Mutations in a minibinder against an ACB domain-containing protein

The target was an ACB domain-containing protein, with this sequence: MQFDKAAGDVKKLKSLPSDSDLLELYALFKQATVGDSDPSKAPGFLDLKGKAKFEAWTKKKGLSKEDAQKAYIAKVEQLIASIGLQ

The binder began as: SLSYKEKRRMILNALQIAWFVAFENDDSDEEFEEALNRVIAKAYRLGIKDAEELKAQAKRTLKEFIEREARRQ

Computed backbone of the complex, before any changes:
């Protein structure tokens, strides 16, 4: 499966993934498309959504864009198998 | 043809997916609200009478998620 197809298939899942799966998908997507997070752009203390996203993304630091793409694809395939596509 | 129950389920899923896409793409709260409202407009055209309740449910899912993650850390 290609990365672009995986990103499109996420939109076609029959139901919403779990909270942890949502953060994992976000983190891998950012690592795959942007690379390592930039600590100077960390969200402010009161931005709870931004903080959770930034922390999850930062845990992927060091993965190459290619390895992050592979992990994203594998995660989406797992979700398709468990949740199903529309 | 699709039943009312099936149409309602499709709208709920579309609202949830719109939330997830906005979450993954770092969309602003305003962009998220606009995306939900587009799905709501489609829901009204399909005769879904409780579309605003479905929108509120989708928004509650996001709020609960953020609150859990804030407490966990």
């Amino acid at each position: 499966m290609q990365f672009d197809k995986a990103a499109g298939d996420v939109k076609k899942l029959k139901s919403l993934p779990s909270d942890s799966d949502l953060l994992e998908l976000y983190a891998l997507f950012k690592q795959a498309t942007v690379g390592d997070s930039d600590p100077s752009k960390a969200p402010g203390f009161l931005d709870l959504k931004g903080k959770a996203k930034f922390e999850a993304w930062t845990k992927k630091k060091g993965l190459s864009k290619e390895d992050a793409q592979k992990a994203y694809i594998a995660k989406v395939e797992q979700l398709i198998a468990s949740i199903g596509l529309q | 043809s699709l039943s009312y129950k099936e149409k309602r389920r499709m709208i709920l899923n579309a609202l949830q997916i719109a939330w997830f896409v906005a979450f993954e793409n770092d969309d602003s709260d305003e962009e998220f609200e606009e995306a939900l409202n587009r799905v709501i407009a489609k829901a009204y055209r399909l005769g879904i009478k409780d579309a605003e309740e479905l929108k509120a449910q989708a928004k509650r899912t996001l709020k609960e998620f953020i609150e859990r993650e804030a407490r966990r850390q």

All structures and outcomes here were computed predictions, untested by experiment.

The first mutant put aspartate in place of the binder's Glu24, in helix 1, and tyrosine in place of its terminal Gln73. The pair was predicted to be a setback. Neither the starting design nor the mutant could be placed reliably on the target, so no contacts explained the result. The starting design remained the incumbent, the best design so far and the parent of the next mutant.

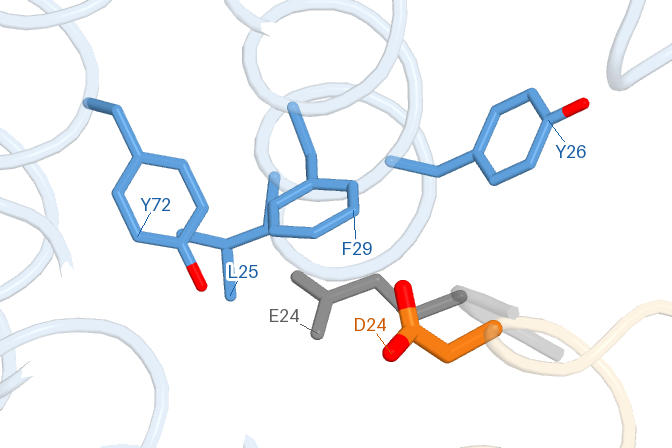
Aspartate (orange) in place of binder Glu24 (gray), with target Leu25, Tyr26, Phe29 and Tyr72 in blue. Throughout, dashed lines are the polar contacts of just the one model drawn; the text follows the consensus of the predictions, so the two can differ.

Aspartate in place of Glu24 was next combined with glutamine in place of Glu69, in helix 3. Against the incumbent, its computed binding was judged worse. Position 24 had kept its negative charge, and the binder's placement was again too uncertain to interpret.

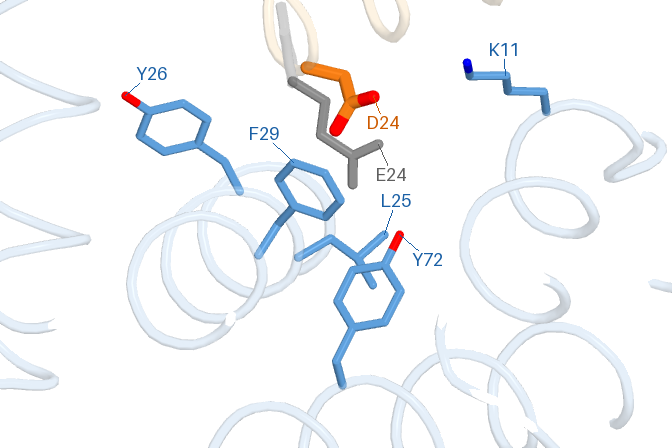
Aspartate in place of binder Glu24, with target Lys11, Leu25, Tyr26 and Phe29.

Introducing methionine in place of Glu24 and aspartate in place of Ile66, in helix 3, greatly raised predicted binding. The binder now took a definite position, with Met24 against target Leu25, Tyr26 and Phe29. A flexible, nonpolar side chain probably suited this hydrophobic patch better than a carboxylate, which is costly to remove from water. Asp66 only grazed target Leu48 and Lys49, though its share of the gain was not isolated. Both mutations were carried forward.

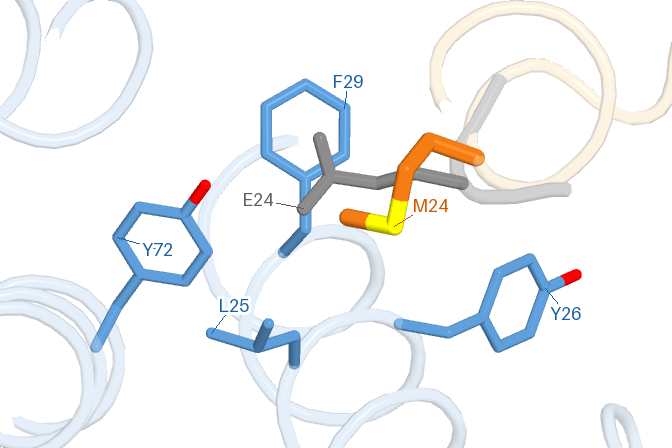
Methionine in place of binder Glu24, with target Leu25, Tyr26 and Phe29.

Next to this incumbent, a mutant with valine in place of both Phe65 and Ala70, in helix 3, was predicted to bind far worse. Phe65 had reached target Asp19, Leu23 and Lys49, whereas Val65 met only Asp19. Val70 pressed on target Leu48, which alanine had merely brushed. Shorter reach at position 65 may have hurt, as may two beta-branched residues, which fit helices poorly.

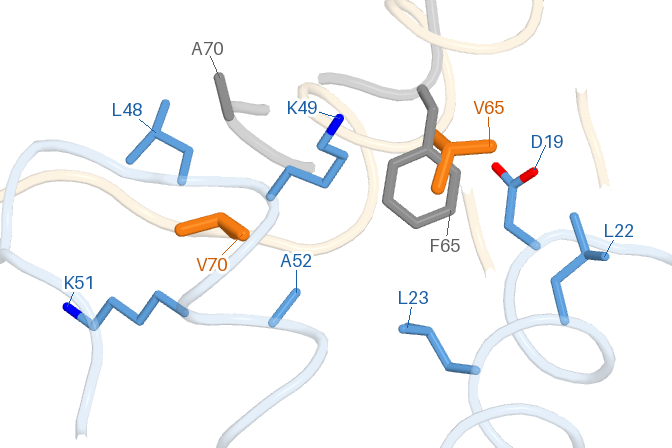
Valine in place of binder Phe65 and Ala70, with target Asp19, Leu23, Leu48 and Lys49.

Modelled with glutamate in place of Asp26 and tyrosine in place of Ala70, the design seemed a much weaker binder. Asp26, in the loop after helix 1, had hydrogen-bonded to target Tyr26 and formed salt bridges with target Lys30 and Lys53. Glutamate lost the Lys53 bridge, suggesting that length mattered as well as charge. Tyr70 lay against target Leu48, and its bulk could also have contributed.

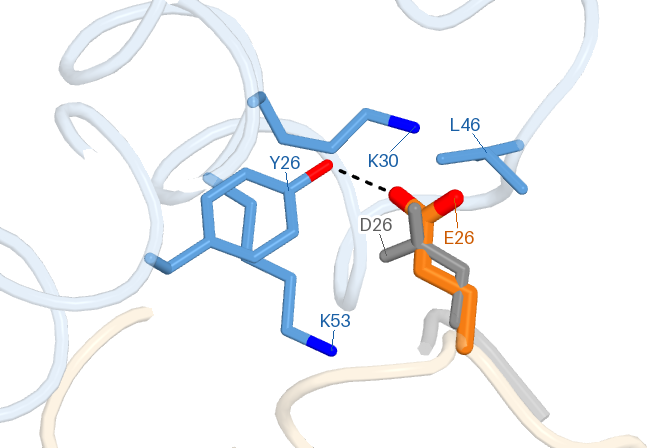
Glutamate in place of binder Asp26, with target Tyr26, Lys30 and Lys53.

Leucine in place of Phe65, with isoleucine in place of Glu69, was a predicted improvement. Leu65 kept target Asp19 and traded Leu23 and Lys49 for Leu22. Glu69 had touched target Ala52, while Ile69 covered target Asp19 and Leu23, plausibly offering a better partner for that leucine. Binder Asp66 also gained a salt bridge to target Lys49, and Ala70 settled against target Leu48 and Lys49. This mutant became the incumbent.

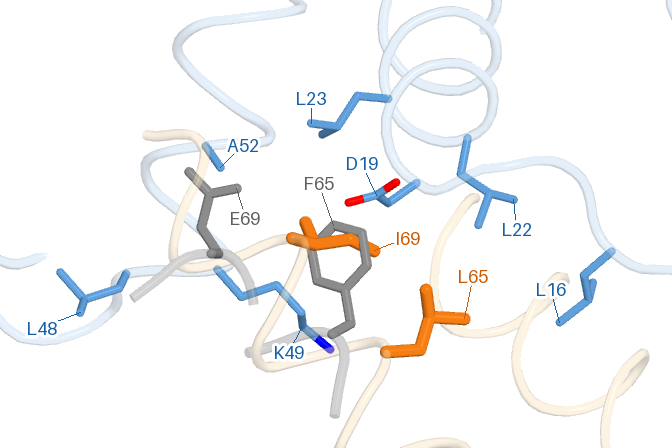
Leucine in place of binder Phe65 and isoleucine in place of Glu69, with target Asp19, Leu22 and Leu23.

A mutant with glutamate in place of Ile17, in helix 1, and lysine in place of Leu62, in helix 3, was judged about equivalent in predicted binding. Glu17 retained isoleucine's contact with target Lys11 and added a salt bridge to Lys12. Leu62 had skimmed target Leu16, but Lys62 brought a positive charge near target Lys49. Attraction and repulsion may have offset each other. Neither mutation was kept.

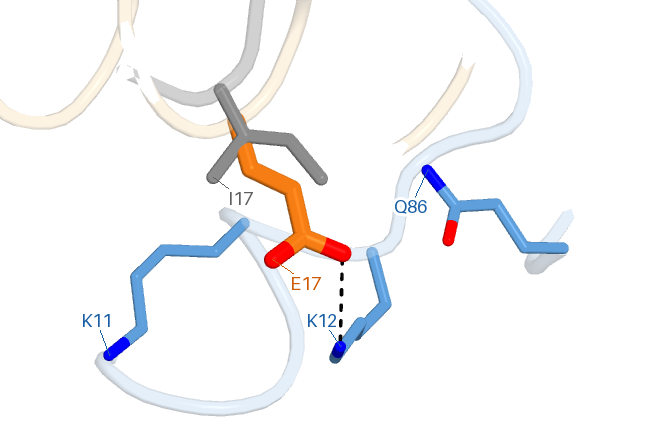
Glutamate in place of binder Ile17, with target Lys11 and Lys12.

Introducing aspartate in place of Phe23, in helix 1, and isoleucine in place of Asp66 sharply lowered predicted binding. The binder no longer had a dependable placement. Phe23 had rested on target Leu22, Tyr26 and Lys53, and Asp66 had paired with target Lys49. Replacing a packed ring with a charge and removing a salt bridge were both plausible causes.

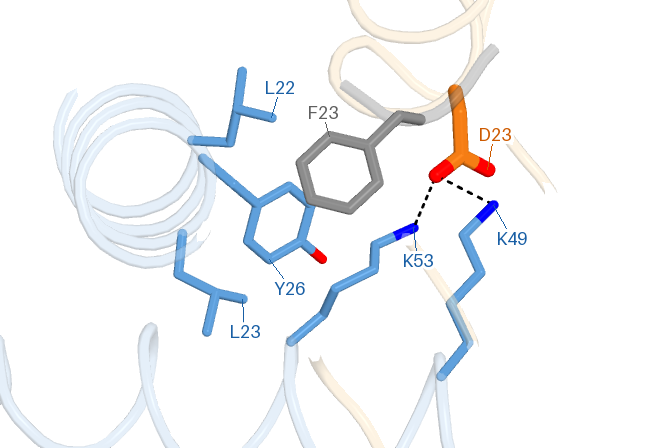
Aspartate in place of binder Phe23, with target Leu22, Tyr26 and Lys53.

With tyrosine in place of Phe20, in helix 1, and leucine in place of Arg68, in helix 3, the design was expected to bind about as well as the incumbent. Tyrosine met the same target residues as phenylalanine, Val10, Lys11 and Leu22, so its hydroxyl was apparently tolerated. Leu68 made fuller contact with target Asp19 than arginine had, without evident benefit. The incumbent stayed.

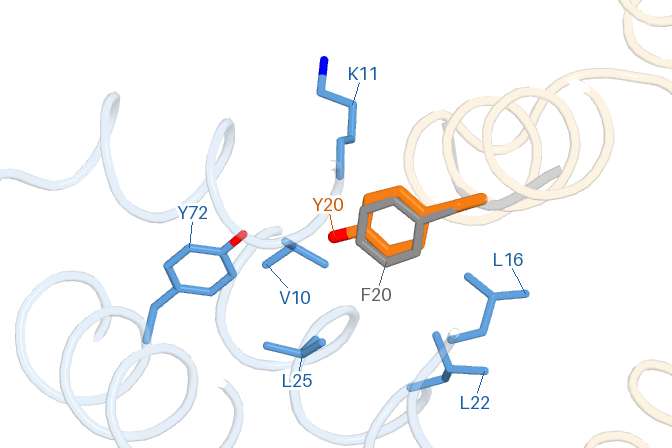
Tyrosine in place of binder Phe20, with target Val10, Lys11 and Leu22.

Modelled with tryptophan in place of Met24 and threonine in place of Asp26, the binder seemed far weaker. Trp24 kept methionine's partners and added target Val10, but its large, rigid ring may have fitted poorly. Thr26 lost the hydrogen bond to target Tyr26 and the bridges to Lys30 and Lys53, scarcely reaching the latter. New polar contacts, from binder Arg68 to target Asp19 and binder Gln73 to target Glu55, did not compensate.

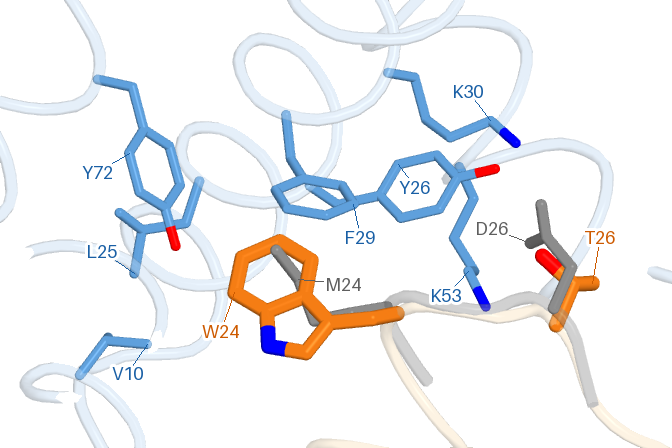
Tryptophan in place of binder Met24 and threonine in place of Asp26, with target Val10, Tyr26, Phe29, Lys30 and Lys53.

Aspartate in place of Asn13 and leucine in place of Gln16, both in helix 1, were predicted to be a wash. Position 13 only brushed target Gln86 before and after, and the new leucine touched target Leu16 more lightly than glutamine had. Binder Arg68 took over from Arg72 in bridging to target Asp19. The mutated positions appeared tolerant, and the incumbent was unchanged.

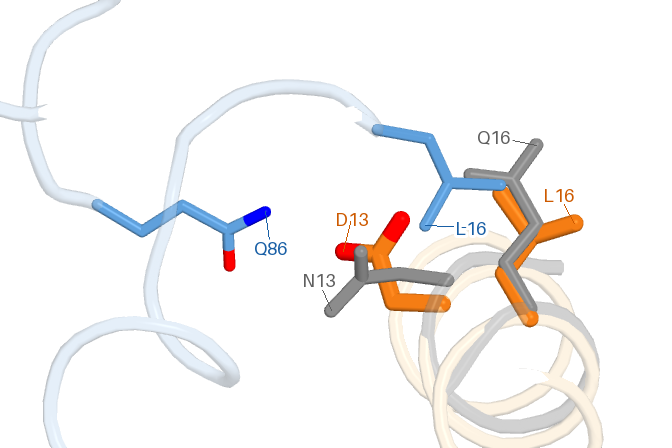
Aspartate in place of binder Asn13 and leucine in place of Gln16, with target Leu16 and Gln86.

The next mutant carried valine in place of Ile17 and glycine in place of Leu65. Its computed binding was judged worse than the incumbent's. Val17 still lay against target Lys11, whereas glycine gave up leucine's contacts with target Asp19 and Leu22. Since glycine also tends to destabilize helices, position 65 was the likelier source of the loss.

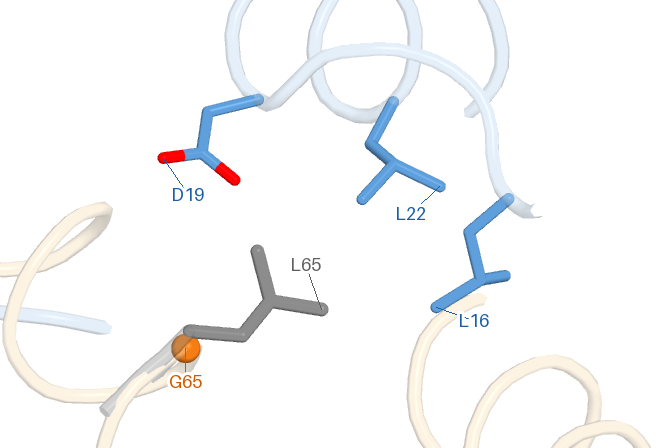
Glycine in place of binder Leu65, with target Leu16, Asp19 and Leu22.

Introducing isoleucine in place of Trp19, in helix 1, and lysine in place of Leu62 raised predicted binding. Tryptophan had leaned on target Leu22, while the smaller isoleucine met target Leu16. Binder Gln16 gained a hydrogen bond to the backbone of target Leu13, and Asn13 met target Gln86. Those gains had also appeared in the earlier, neutral Lys62 mutant, and Lys62 again sat near the like charge of target Lys49. The comparison pointed toward a better nonpolar fit for Ile19, without isolating it. Both mutations entered the incumbent.

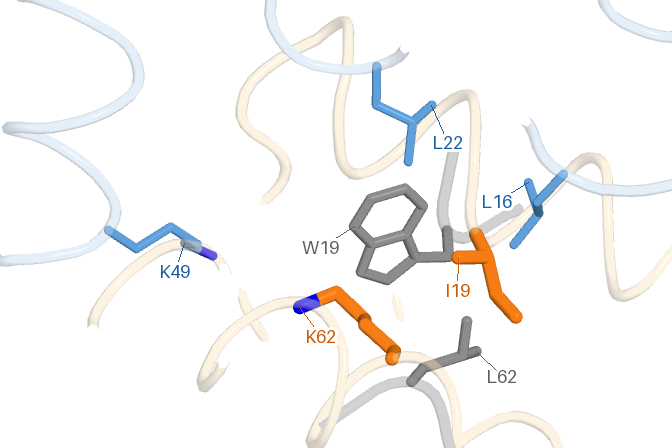
Isoleucine in place of binder Trp19 and lysine in place of Leu62, with target Leu16, Leu22 and Lys49.

Next to that incumbent, a mutant with tryptophan in place of Phe20 and tyrosine in place of Met24 was predicted to bind far worse. Trp20 added target Leu16 and Pro17 to phenylalanine's partners, and Tyr24 added a hydrogen bond to target Tyr72, while binder Phe23 lost target Leu23. These contacts hardly explained so large a drop. The bigger rings may have crowded helix 1 against the target.

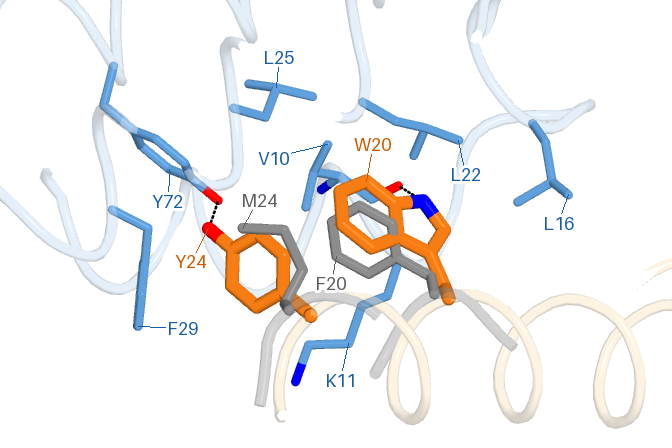
Tryptophan in place of binder Phe20 and tyrosine in place of Met24, with target Val10, Leu16, Leu25, Phe29 and Tyr72.

Modelled with phenylalanine in place of Met24 and proline in place of Ala43, the design seemed a much weaker binder. The contacts gave no reason: Phe24 still met target Leu25, Tyr26 and Phe29, and position 43 had no lasting target contact in either form. Proline could have disrupted helix 2, where it sat, or the ring could have fitted less well than flexible methionine.

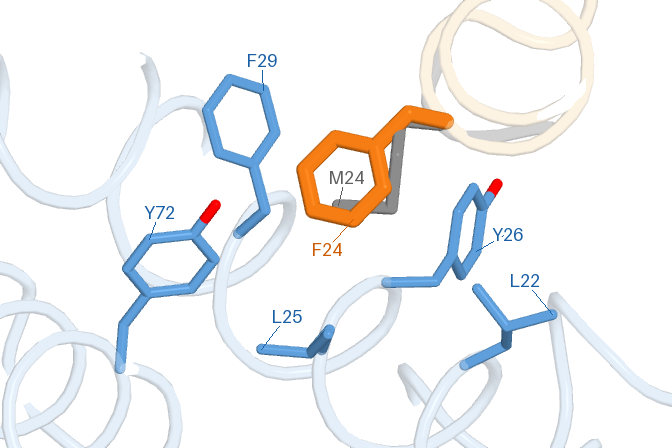
Phenylalanine in place of binder Met24, with target Leu25, Tyr26 and Phe29.

Phenylalanine in place of both Asp66 and Ile69 was predicted to be a large setback. Phe66 still touched target Lys49 but could not form aspartate's salt bridge. Phe69 retained target Asp19 and Leu23 and lost Lys49. As with isoleucine at position 66, the missing charge pair was a plausible cause, though a second mutation again clouded the comparison.

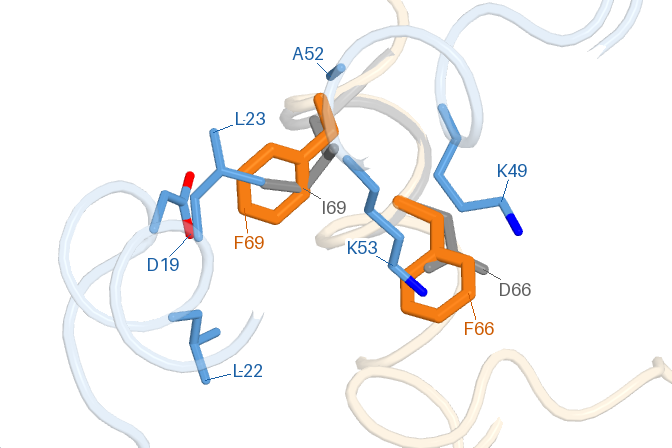
Phenylalanine in place of binder Asp66 and Ile69, with target Asp19, Leu23 and Lys49.

Another mutant carried isoleucine in place of Phe20 and tryptophan in place of Asp26. Its predicted binding was judged worse. Ile20 kept target Val10 and gained Leu16 but lost Lys11, Leu22 and Leu25. Trp26 lay across target Tyr26, Gly50 and Lys53 without aspartate's hydrogen bond or salt bridges. The new packing apparently failed to repay the losses at one or both positions.

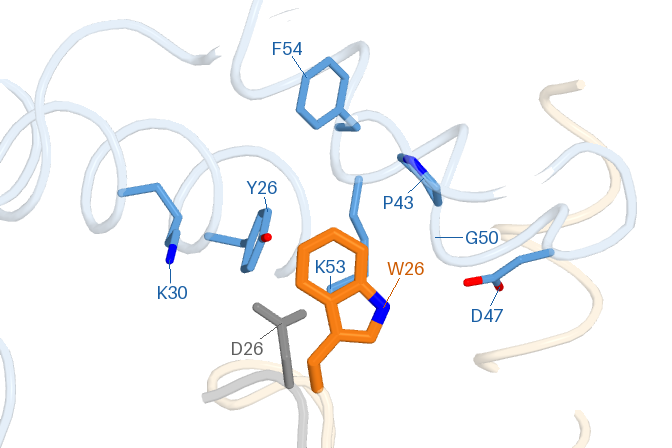
Tryptophan in place of binder Asp26, with target Tyr26, Lys30, Gly50 and Lys53.

The best design overall carried Ile19, Met24, Lys62, Leu65, Asp66 and Ile69. It had a confidently modelled interface and was predicted to bind far better than the start.

Its sequence was: SLSYKEKRRMILNALQIAIFVAFMNDDSDEEFEEALNRVIAKAYRLGIKDAEELKAQAKRTKKELDERIARRQ

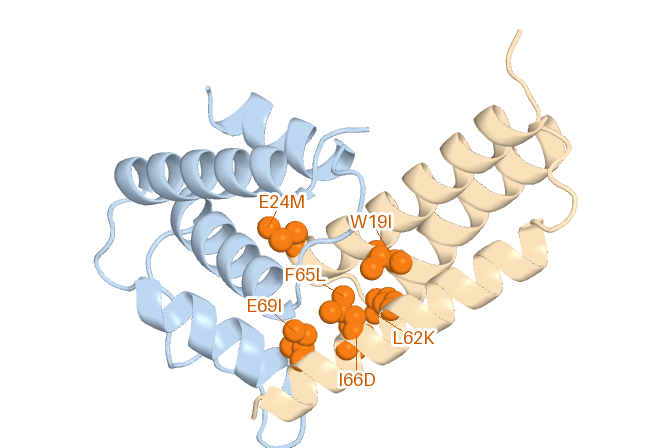
The whole final complex, with the target pale blue, the binder pale orange and side chains that differ from the start as orange spheres.

Against this target, the predictions favored a nonpolar face on binder helix 1. Ile19 met target Leu16, Phe20 covered target Val10, Lys11, Leu22 and Leu25, and Phe23 covered target Leu22, Leu23, Tyr26 and Lys53. Tyrosine was also tolerated at position 20. At position 24, flexible methionine was the favored partner for target Leu25, Tyr26 and Phe29. On helix 3, the preference was for medium-sized aliphatic side chains at positions 65 and 69, against target Leu22 and Leu23.

Around this packing, the predictions favored short acidic side chains facing lysines: binder Asp26 with target Lys30 and Lys53, and binder Asp66 with target Lys49. Binder positions 13, 16, 17 and 68 appeared more forgiving. The disfavored designs had an acidic or aromatic residue at 24, aspartate at 23, tryptophan or isoleucine at 20, valine or glycine at 65, phenylalanine at 69, something larger than alanine at 70, proline within helix 2, or a replacement for Asp26 or Asp66. Because every mutant carried two mutations, these preferences remained inferences, best supported where several variants agreed, as at positions 24 and 26.